Editing a minibinder against a Flavobacterium peptidylprolyl isomerase

The starting design is a 73-residue minibinder that rests its third and fourth helices against a largely helical site on a Flavobacterium peptidylprolyl isomerase. All structures and outcomes here are computed, and none has been tested in the laboratory.

Target: MKKILLLFVLFLGFSINASAQEINIEKGLNRTEMLKGVEEVATFLKIDANLKNAFTQLVDMRLEALSNAATTEEKKKINEKFNRKVLSGLTEAQRVQLKNNKAMYKKVIVE

Starting design: SEEEEEEDSEETVRKLREKLKKFVEEYGTPEMKAEWEKVKNSGGKKLRLFILYIPINFKKNDEELEEVIEAAA

This is the structural model for those sequences.
């Protein structure tokens, strides 16, 4: 069934591929890769364990919310909210550091 | 991480605290209010940490939570 399930995803992907973001979200948003991004950003910004733990929990909350979303537009709204929440946990200085490194920024900000 | 309380501006912290207080008063569960009492006079770092644990409720408190997040970001 894995091959057949993959084919169904590809067919749905034509309408979802119009916003490529959903396919990239599914491929780029698996839990392992997102947690790796949190670790990298935490090291980069030298955030403490409490903030890192909060970001880790936000990964799980984001993925759960996305799994309940029915449309691409709903998924985009969900990602926008979680992105803003991540940024709200950072100070102004930390946000400047993060925005000055686009590769690092994209590890925790889902566009 | 210890000394880099680096500080949001005093204005930012004051606005954030005000928005959080309003949110917790209107929508906070007893548990959230208890946690708020522990951090309400804290600096920006702890206030921001508190924001991260507020559940996102896409149907109930979305607009008010967005105001808090906008003040923080």
């Amino acid at each position: 069934m894995k091959k057949i399930l993959l084919l169904f995803v590809l067919f749905l992907g034509f309408s979802i591929n119009a916003s490529a973001q959903e396919i990239n979200i599914e491929k780029g948003l698996n839990r392992t890769e997102m947690l790796k991004g949190v670790e990298e950003v935490a090291t980069f910004l030298k955030i403490d364990a409490n903030l890192k733990n909060a970001f880790t929990q936000l990964v799980d909350m984001r993925l759960e919310a996305l799994s309940n979303a029915a449309t691409t537009e709903e998924k985009k709204k969900i990602n926008e909210k979680f992105n803003r929440k991540v940024l709200s946990g950072l100070t102004e200085a930390q946000r400047v550091q993060l925005k000055n490194n686009k590769a690092m920024y994209k590890k925790v900000i889902v566009e | 991480s210890e000394e880099e309380e680096e500080e949001d501006s005093e204005e930012t912290v004051r606005k954030l605290r005000e928005k959080l207080k309003k949110f917790v008063e209107e929508y906070g569960t007893p548990e959230m209010k208890a946690e708020w009492e522990k951090v309400k006079n804290s600096g920006g770092k702890k206030l921001r940490l508190f924001i991260l644990y507020i559940p996102i409720n896409f149907k109930k408190n979305d607009e008010e939570l967005e105001e808090v997040i906008e003040a923080a970001a």

On binder helix 3, L49, L52, Y53 and I56 lie against the target's N50 to Q57 and K81 to G89 stretches, while R48 hydrogen-bonds to the backbone of target S88 and L90. On helix 4, D62, E66 and E70 form salt bridges with target K81 and R84.

1. What comes of E to Q at position 6, F to N at position 58 and K to P at position 59? Predicted binding is greatly improved, and this candidate becomes the running best. In the binder's opening loop, E6 only grazes target T91, whereas the neutral amide of Q6 hydrogen-bonds to target Q94 and Q97. N58 gives up the phenylalanine's packing on target I78 and K81, and loop position 59 has no lasting contact either way. The new hydrogen bonds may help, but this comparison cannot divide the credit.

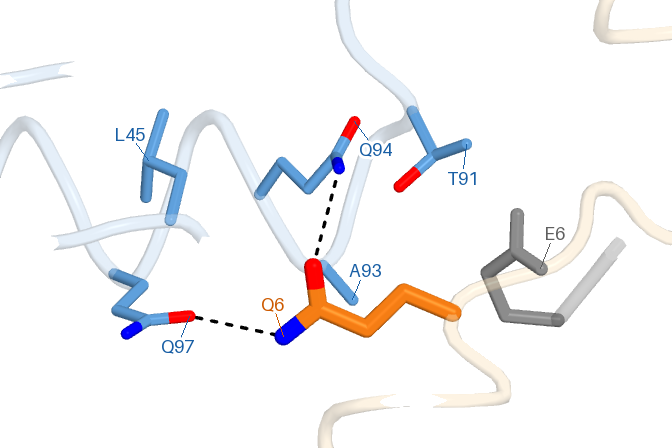
E to Q at position 6 near target T91, Q94 and Q97, with the old side chain gray, the new one orange and target residues blue. Dashes in these pictures mark polar contacts in a single prediction; the text counts only contacts that most of the models share.

2. How does the design take Q to E at position 6, Y to F at position 53 and P to A at position 59? Predicted binding is sharply reduced, so the running best stays. E6 loses the bonds to target Q94 and Q97, and binder D8 and A73 leave target T91 and L87. F53 lacks the tyrosine hydroxyl but still packs on target A54 and Q57, while A59 makes no stable contact. The clearest local loss is at position 6.

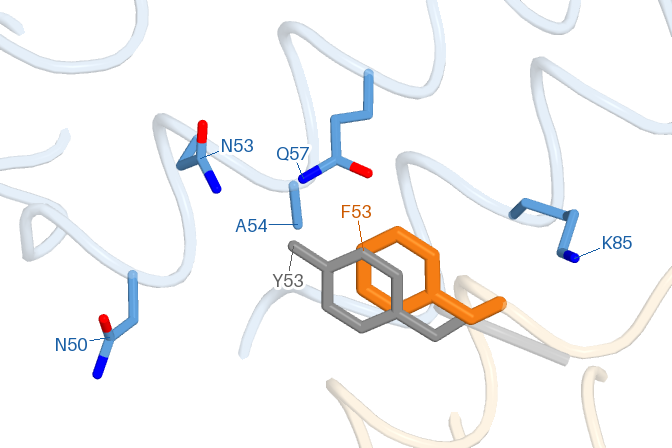
Y to F at position 53, with target N50, N53, A54, Q57 and K85.

3. What about D to L at position 8, L to V at position 52 and I to L at position 56? Predicted binding is greatly reduced, and the candidate is dropped. No reliable pose emerges, so only the old contacts can be read: D8 rests on target T91, L52 on target A54, F55, K85 and G89, and I56 on target K81, F82 and K85. The shorter valine may underfill its site, though any of the edits could contribute.

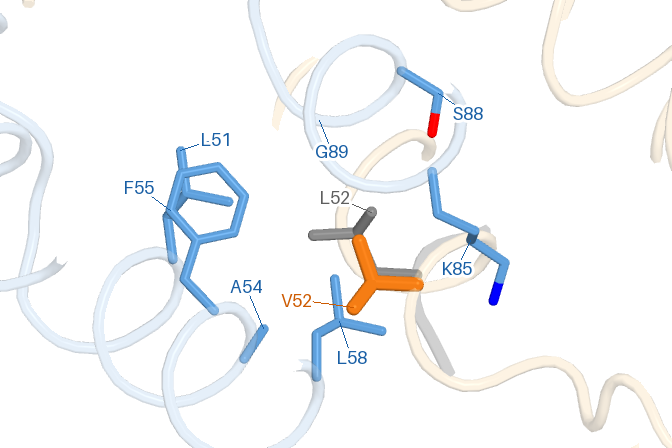
L to V at position 52, laid onto the earlier pose, with target A54, F55, K85 and G89.

4. What follows from E to R at position 3, D to N at position 8 and L to I at position 52? Predicted binding is again much reduced, and nothing is kept. I52 touches target A54 and L58 but no longer packs on F55, K85 or G89, and binder R48 loses target L90. N8 leaves target T91, and R3 finds no partner. Isoleucine matches leucine in size but branches nearer the backbone, which may suit this site poorly.

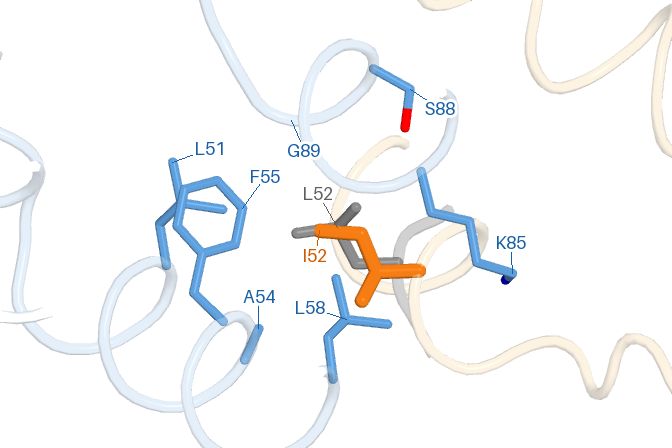
L to I at position 52, with target A54, F55, L58 and G89.

5. What does Q to E at position 6 do alone? Predicted binding is reduced, so Q6 stays. The hydrogen bonds to target Q94 and Q97 disappear. Glutamine can both donate and accept hydrogen bonds, while charged glutamate only accepts, a likely reason for the preference. This isolates a benefit of Q6, and suggests that other edits added to the larger loss in candidate 2.

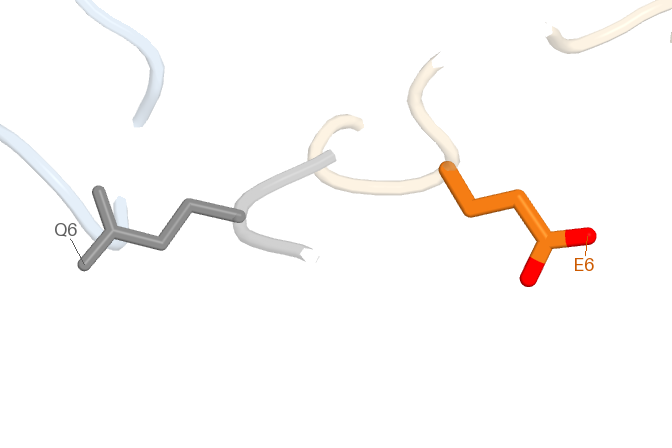
Q to E at position 6, the old binder laid onto the new pose, with no target residue close enough to draw.

6. How do R to M at position 48, L to F at position 52 and I to W at position 56 fare? The reduction in predicted binding is large, and all are discarded. The model cannot place this candidate with confidence. Methionine lacks the donors that R48 offers the backbone of target S88 and L90, and the aromatic rings may crowd the sites that L52 and I56 fill.

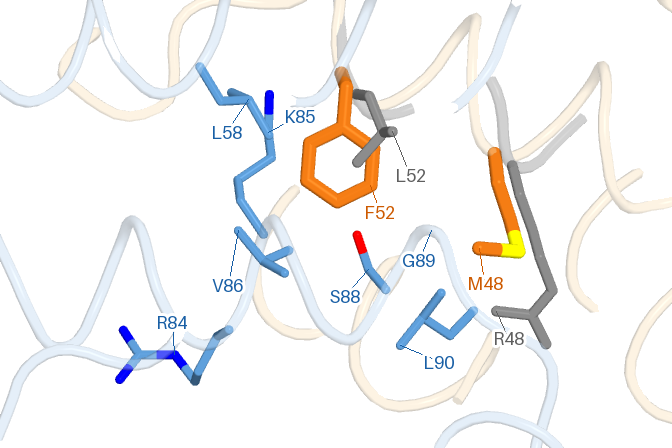
L to F at position 52 and R to M at position 48, laid onto the earlier pose, with target K85, S88, G89 and L90.

7. What results from E to Y at position 3, E to N at position 66 and I to L at position 69? Predicted binding is essentially unchanged, and the running best stands. On helix 4, N66 replaces a salt bridge to target R84 with hydrogen bonds and packing, while L69 covers target R84 and K85 as isoleucine does. Y3 gains target K46, and binder A73 loses target L87. These exchanges may be harmless or may cancel.

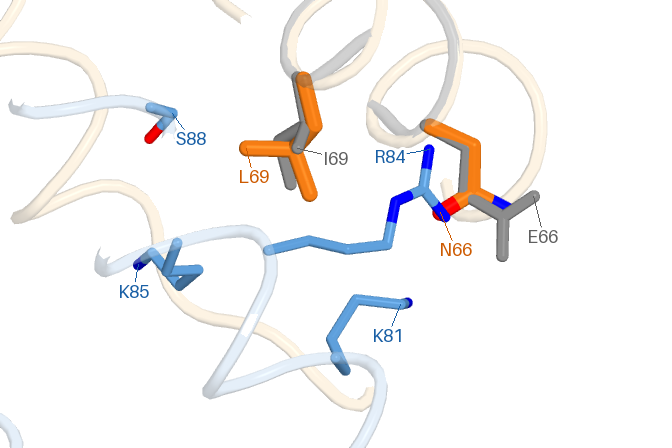
I to L at position 69 and E to N at position 66, the old binder laid onto the new pose, with target R84 and K85.

8. What happens with L to F at position 52, I to V at position 54 and D to E at position 62? Predicted binding is heavily reduced, and the edits are set aside. With no trustworthy pose, the fate of I54's backbone bond to target K85 and D62's salt bridge to target K81 is unknown. Those two edits are chemically mild, so suspicion falls on the bulky F52, without proof.

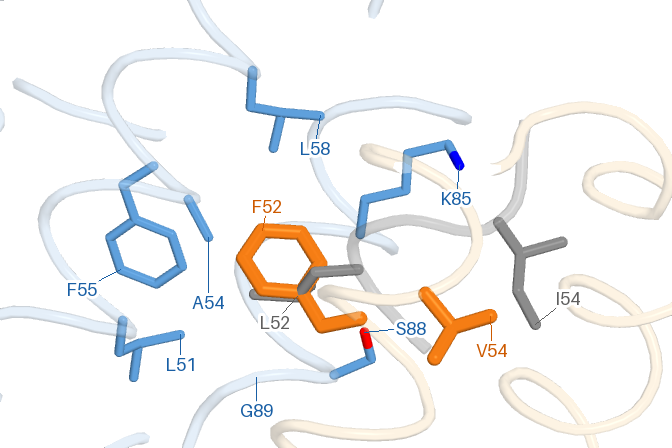
L to F at position 52 and I to V at position 54, with target A54, F55, K85 and G89.

9. Where do D to K at position 8, I to L at position 51 and A to S at position 73 lead? Predicted binding is reduced, and the running best holds. K8 reverses the charge and leaves target T91. L51 keeps the backbone bond to target K85. At the binder's end, the more polar S73 keeps its backbone bond to target R95 but stops packing on target L87 and S88. Lost contact at either end could explain the decline.

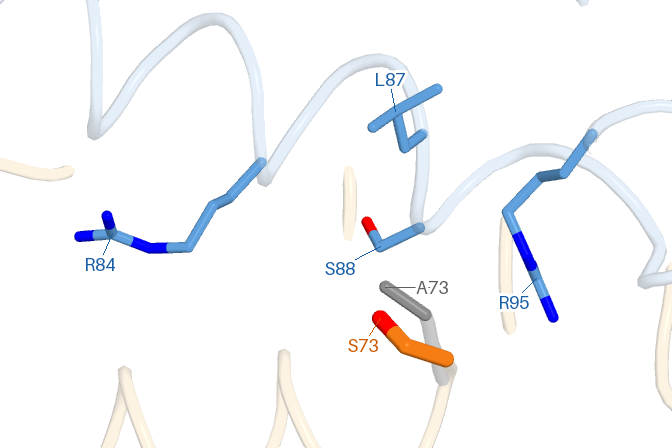
A to S at position 73, with target R84, L87, S88 and R95.

10. What is the effect of E to D at position 5, L to I at position 16 and A to Q at position 73? Predicted binding is improved, and all three enter the running best. Q73 trades alanine's contacts with target L87, S88 and R95 for a hydrogen bond to the backbone of target R84, plausibly through its longer reach. D5 just brushes target A93, and I16, in helix 1, has no persistent target contact. No edit is isolated.

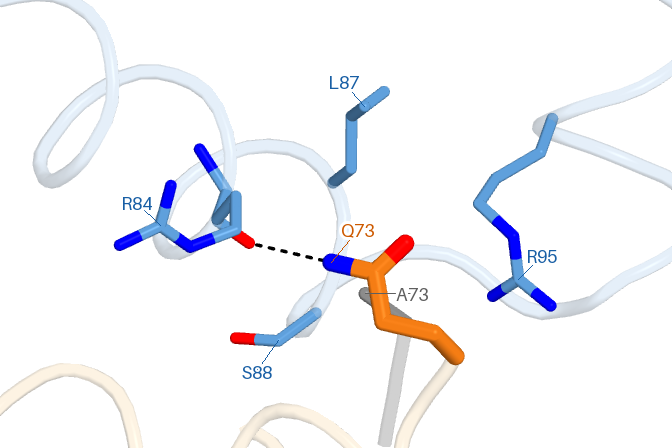
A to Q at position 73, the old binder laid onto the new pose, with target R84, L87, S88 and R95.

11. How does the design respond to R to N at position 48, N to E at position 57 and I to L at position 69? Predicted binding is strongly reduced, so none is retained. N48 still meets target S88 and G89 but loses L90, probably because it is too short. E57 loses a faint contact with target A65, and L69 keeps target R84 while adding K85. Since L69 also appears in the neutral candidate 7, position 48 is the likelier cause.

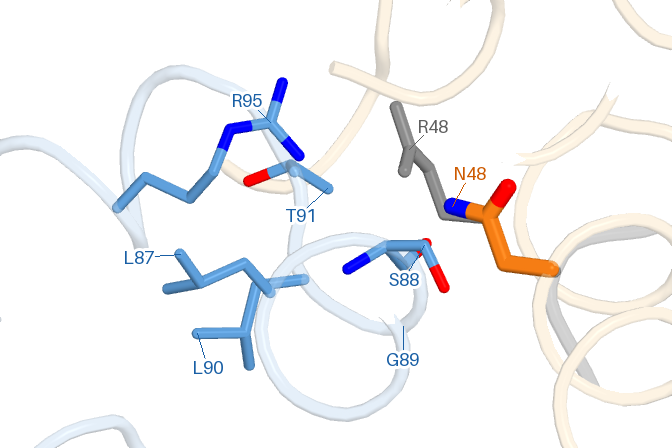
R to N at position 48, with target S88, G89, L90 and R95.

12. What about E to N at position 7, I to H at position 51 and I to E at position 54? Predicted binding is greatly reduced, leaving the running best in place. The pose shifts: N7 packs on target T91 and A93, and H51 hydrogen-bonds to target S88, but binder positions 52 and 54 lose their backbone bonds to target K85. Replacing hydrophobic residues with polar ones may unsettle helix 3, outweighing the new contacts.

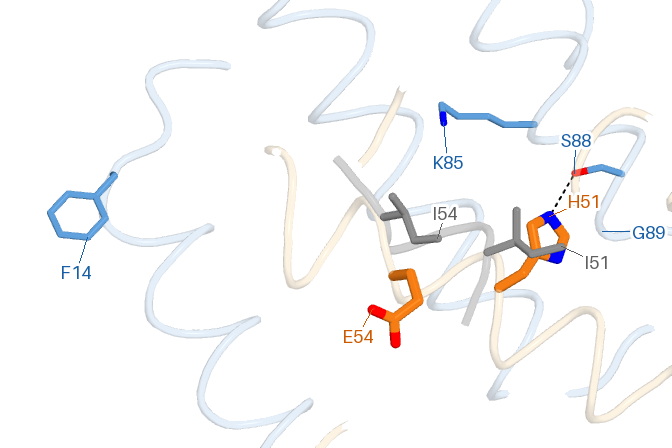
I to H at position 51 and I to E at position 54, with target K85, S88 and G89.

13. What does P to A at position 55 do? Predicted binding is improved, and A55 is carried forward. Proline hardly reaches target K85, whereas alanine packs against it. The binder shifts, with D8 and S9 gaining hydrogen bonds to target E92, while K45's salt bridge to target D48 and L52's backbone bond to target K85 are lost. Alanine restores a backbone NH within helix 3, which may let that helix settle more favorably.

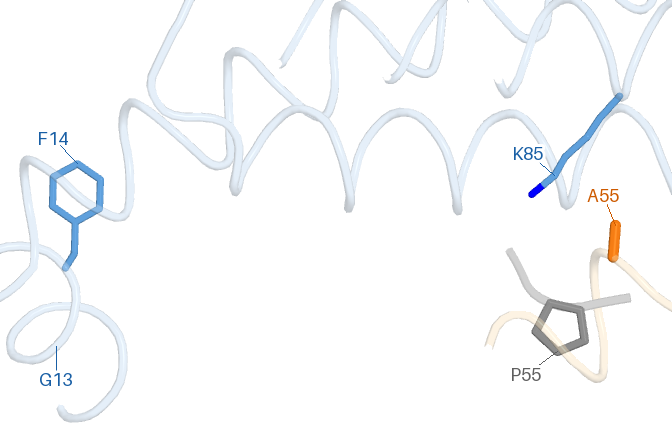
P to A at position 55, with target G13, F14 and K85.

14. What comes of E to T at position 7, T to K at position 12 and R to M at position 48? Predicted binding is sharply reduced, and the candidate is passed over. It has no dependable pose. In the running best, E7 pairs backbone to backbone with target A93, T12 hydrogen-bonds to target E92, and R48 bonds to the backbone of target S88 and L90. Losing the threonine hydroxyl or the arginine's donors could each matter.

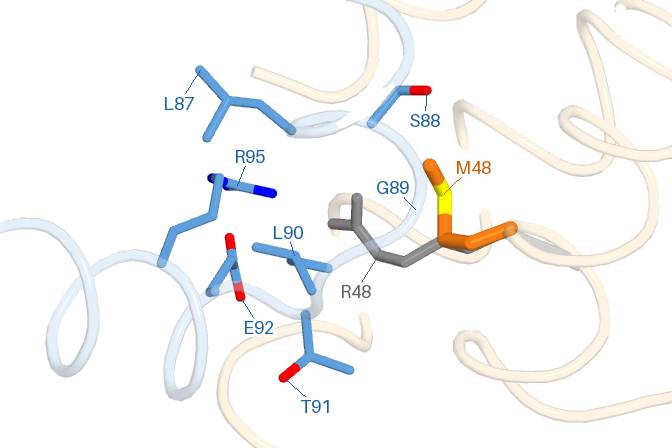
R to M at position 48, laid onto the earlier pose, with target S88, G89, L90 and T91.

15. How do E to R at position 7, R to E at position 48 and I to F at position 56 turn out? Predicted binding is reduced by a wide margin, again without a credible pose, and the running best remains. R48 lies near the like-charged target R95, so glutamate might seem attractive, but it cannot donate hydrogen bonds to backbone carbonyls. F56 may also crowd target A54, Q57, L58 and M61, where I56 now sits, and R7's part is unknown.

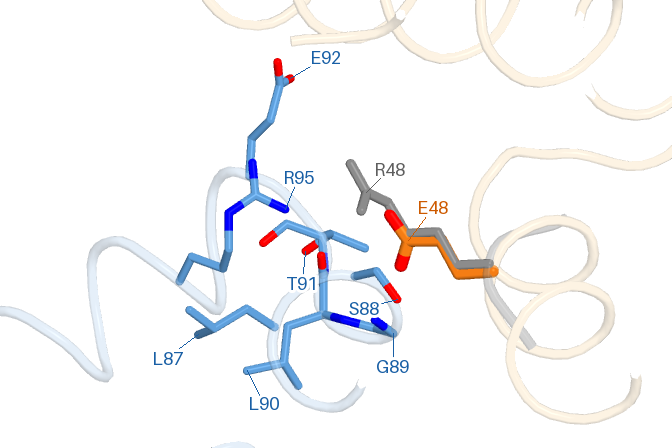
R to E at position 48, laid onto the earlier pose, with target S88, L90 and R95.

16. What does D to L at position 8 do alone? Predicted binding is reduced, so D8 stays. Despite the nearby negative charge of target E92, aspartate hydrogen-bonds to that residue's backbone and packs on target T91. Leucine does neither, and binder S9 and T12 also lose contacts with E92. Aspartate seems to hold this loop in place, consistent with asparagine and lysine also losing T91.

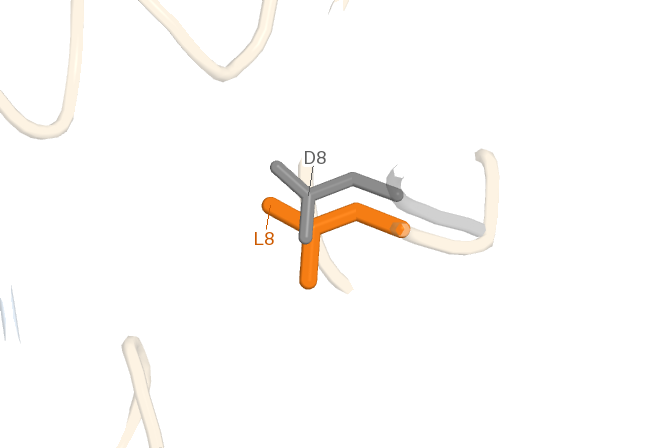
D to L at position 8, the old binder laid onto the new pose, with no target residue close enough to draw.

17. What follows from A to P at position 55, E to P at position 64 and Q to A at position 73? Predicted binding is reduced, and the edits are not adopted. P55 still packs on target K85, P64 has no lasting target contact, and A73 regains target L87 and S88, though binder I56 loses target L58. The contacts explain little. Prolines in helices 3 and 4 may strain the binder, in keeping with candidate 13.

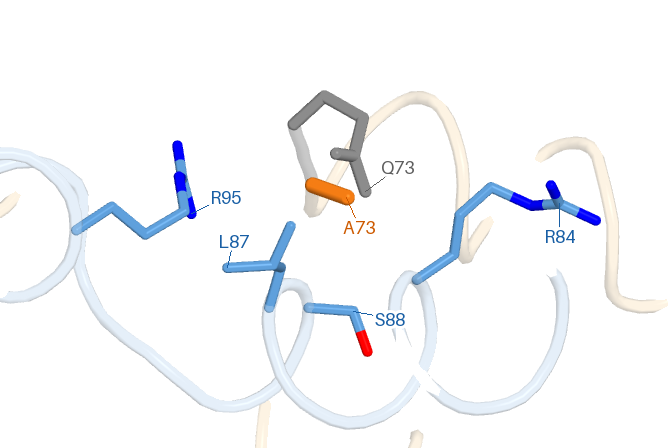
Q to A at position 73, with target R84, L87, S88 and R95.

The best design overall is candidate 13, which carries D5, Q6, I16, A55, N58, P59 and Q73. Its modelled interface is confident, and predicted binding is greatly improved over the start.

Final design: SEEEDQEDSEETVRKIREKLKKFVEEYGTPEMKAEWEKVKNSGGKKLRLFILYIAINNPKNDEELEEVIEAAQ

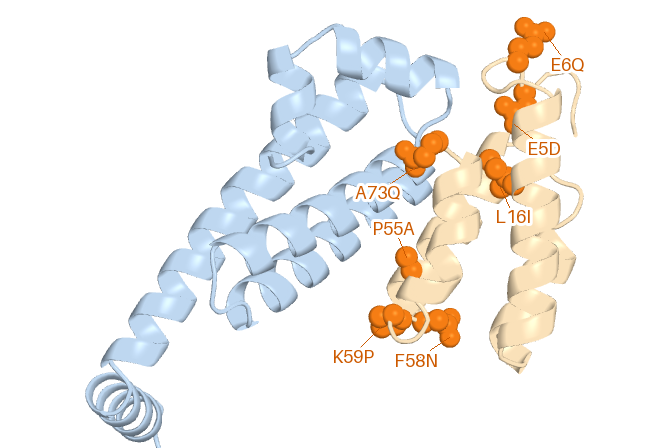
The final complex, with the target pale blue, the binder pale orange and side chains that differ from the start as orange spheres.

The predictions favor a binder whose helix 3 offers a long hydrogen-bond donor, R48, to the backbone of target S88 and L90, and medium aliphatic side chains, L49, L52 and I56, to the surface from target N50 to M61. Every candidate altering position 48, 52 or 56 fares much worse, although always with accompanying edits. On helix 4, acidic D62, E66 and E70 meet target K81, R84 and K85, with I69 packing alongside, and positions 66 and 69 appear more flexible in what they accept.

Single edits support alanine over proline at position 55, aspartate over leucine at position 8, and glutamine over glutamate at position 6, though Q6 has no steady contact in the final pose. The predictions argue for keeping polar residues against target T91 to A93, and against helical prolines, aromatic bulk at positions 52 and 56, early branching at position 52, and removing R48 or D8 merely because a like charge lies nearby.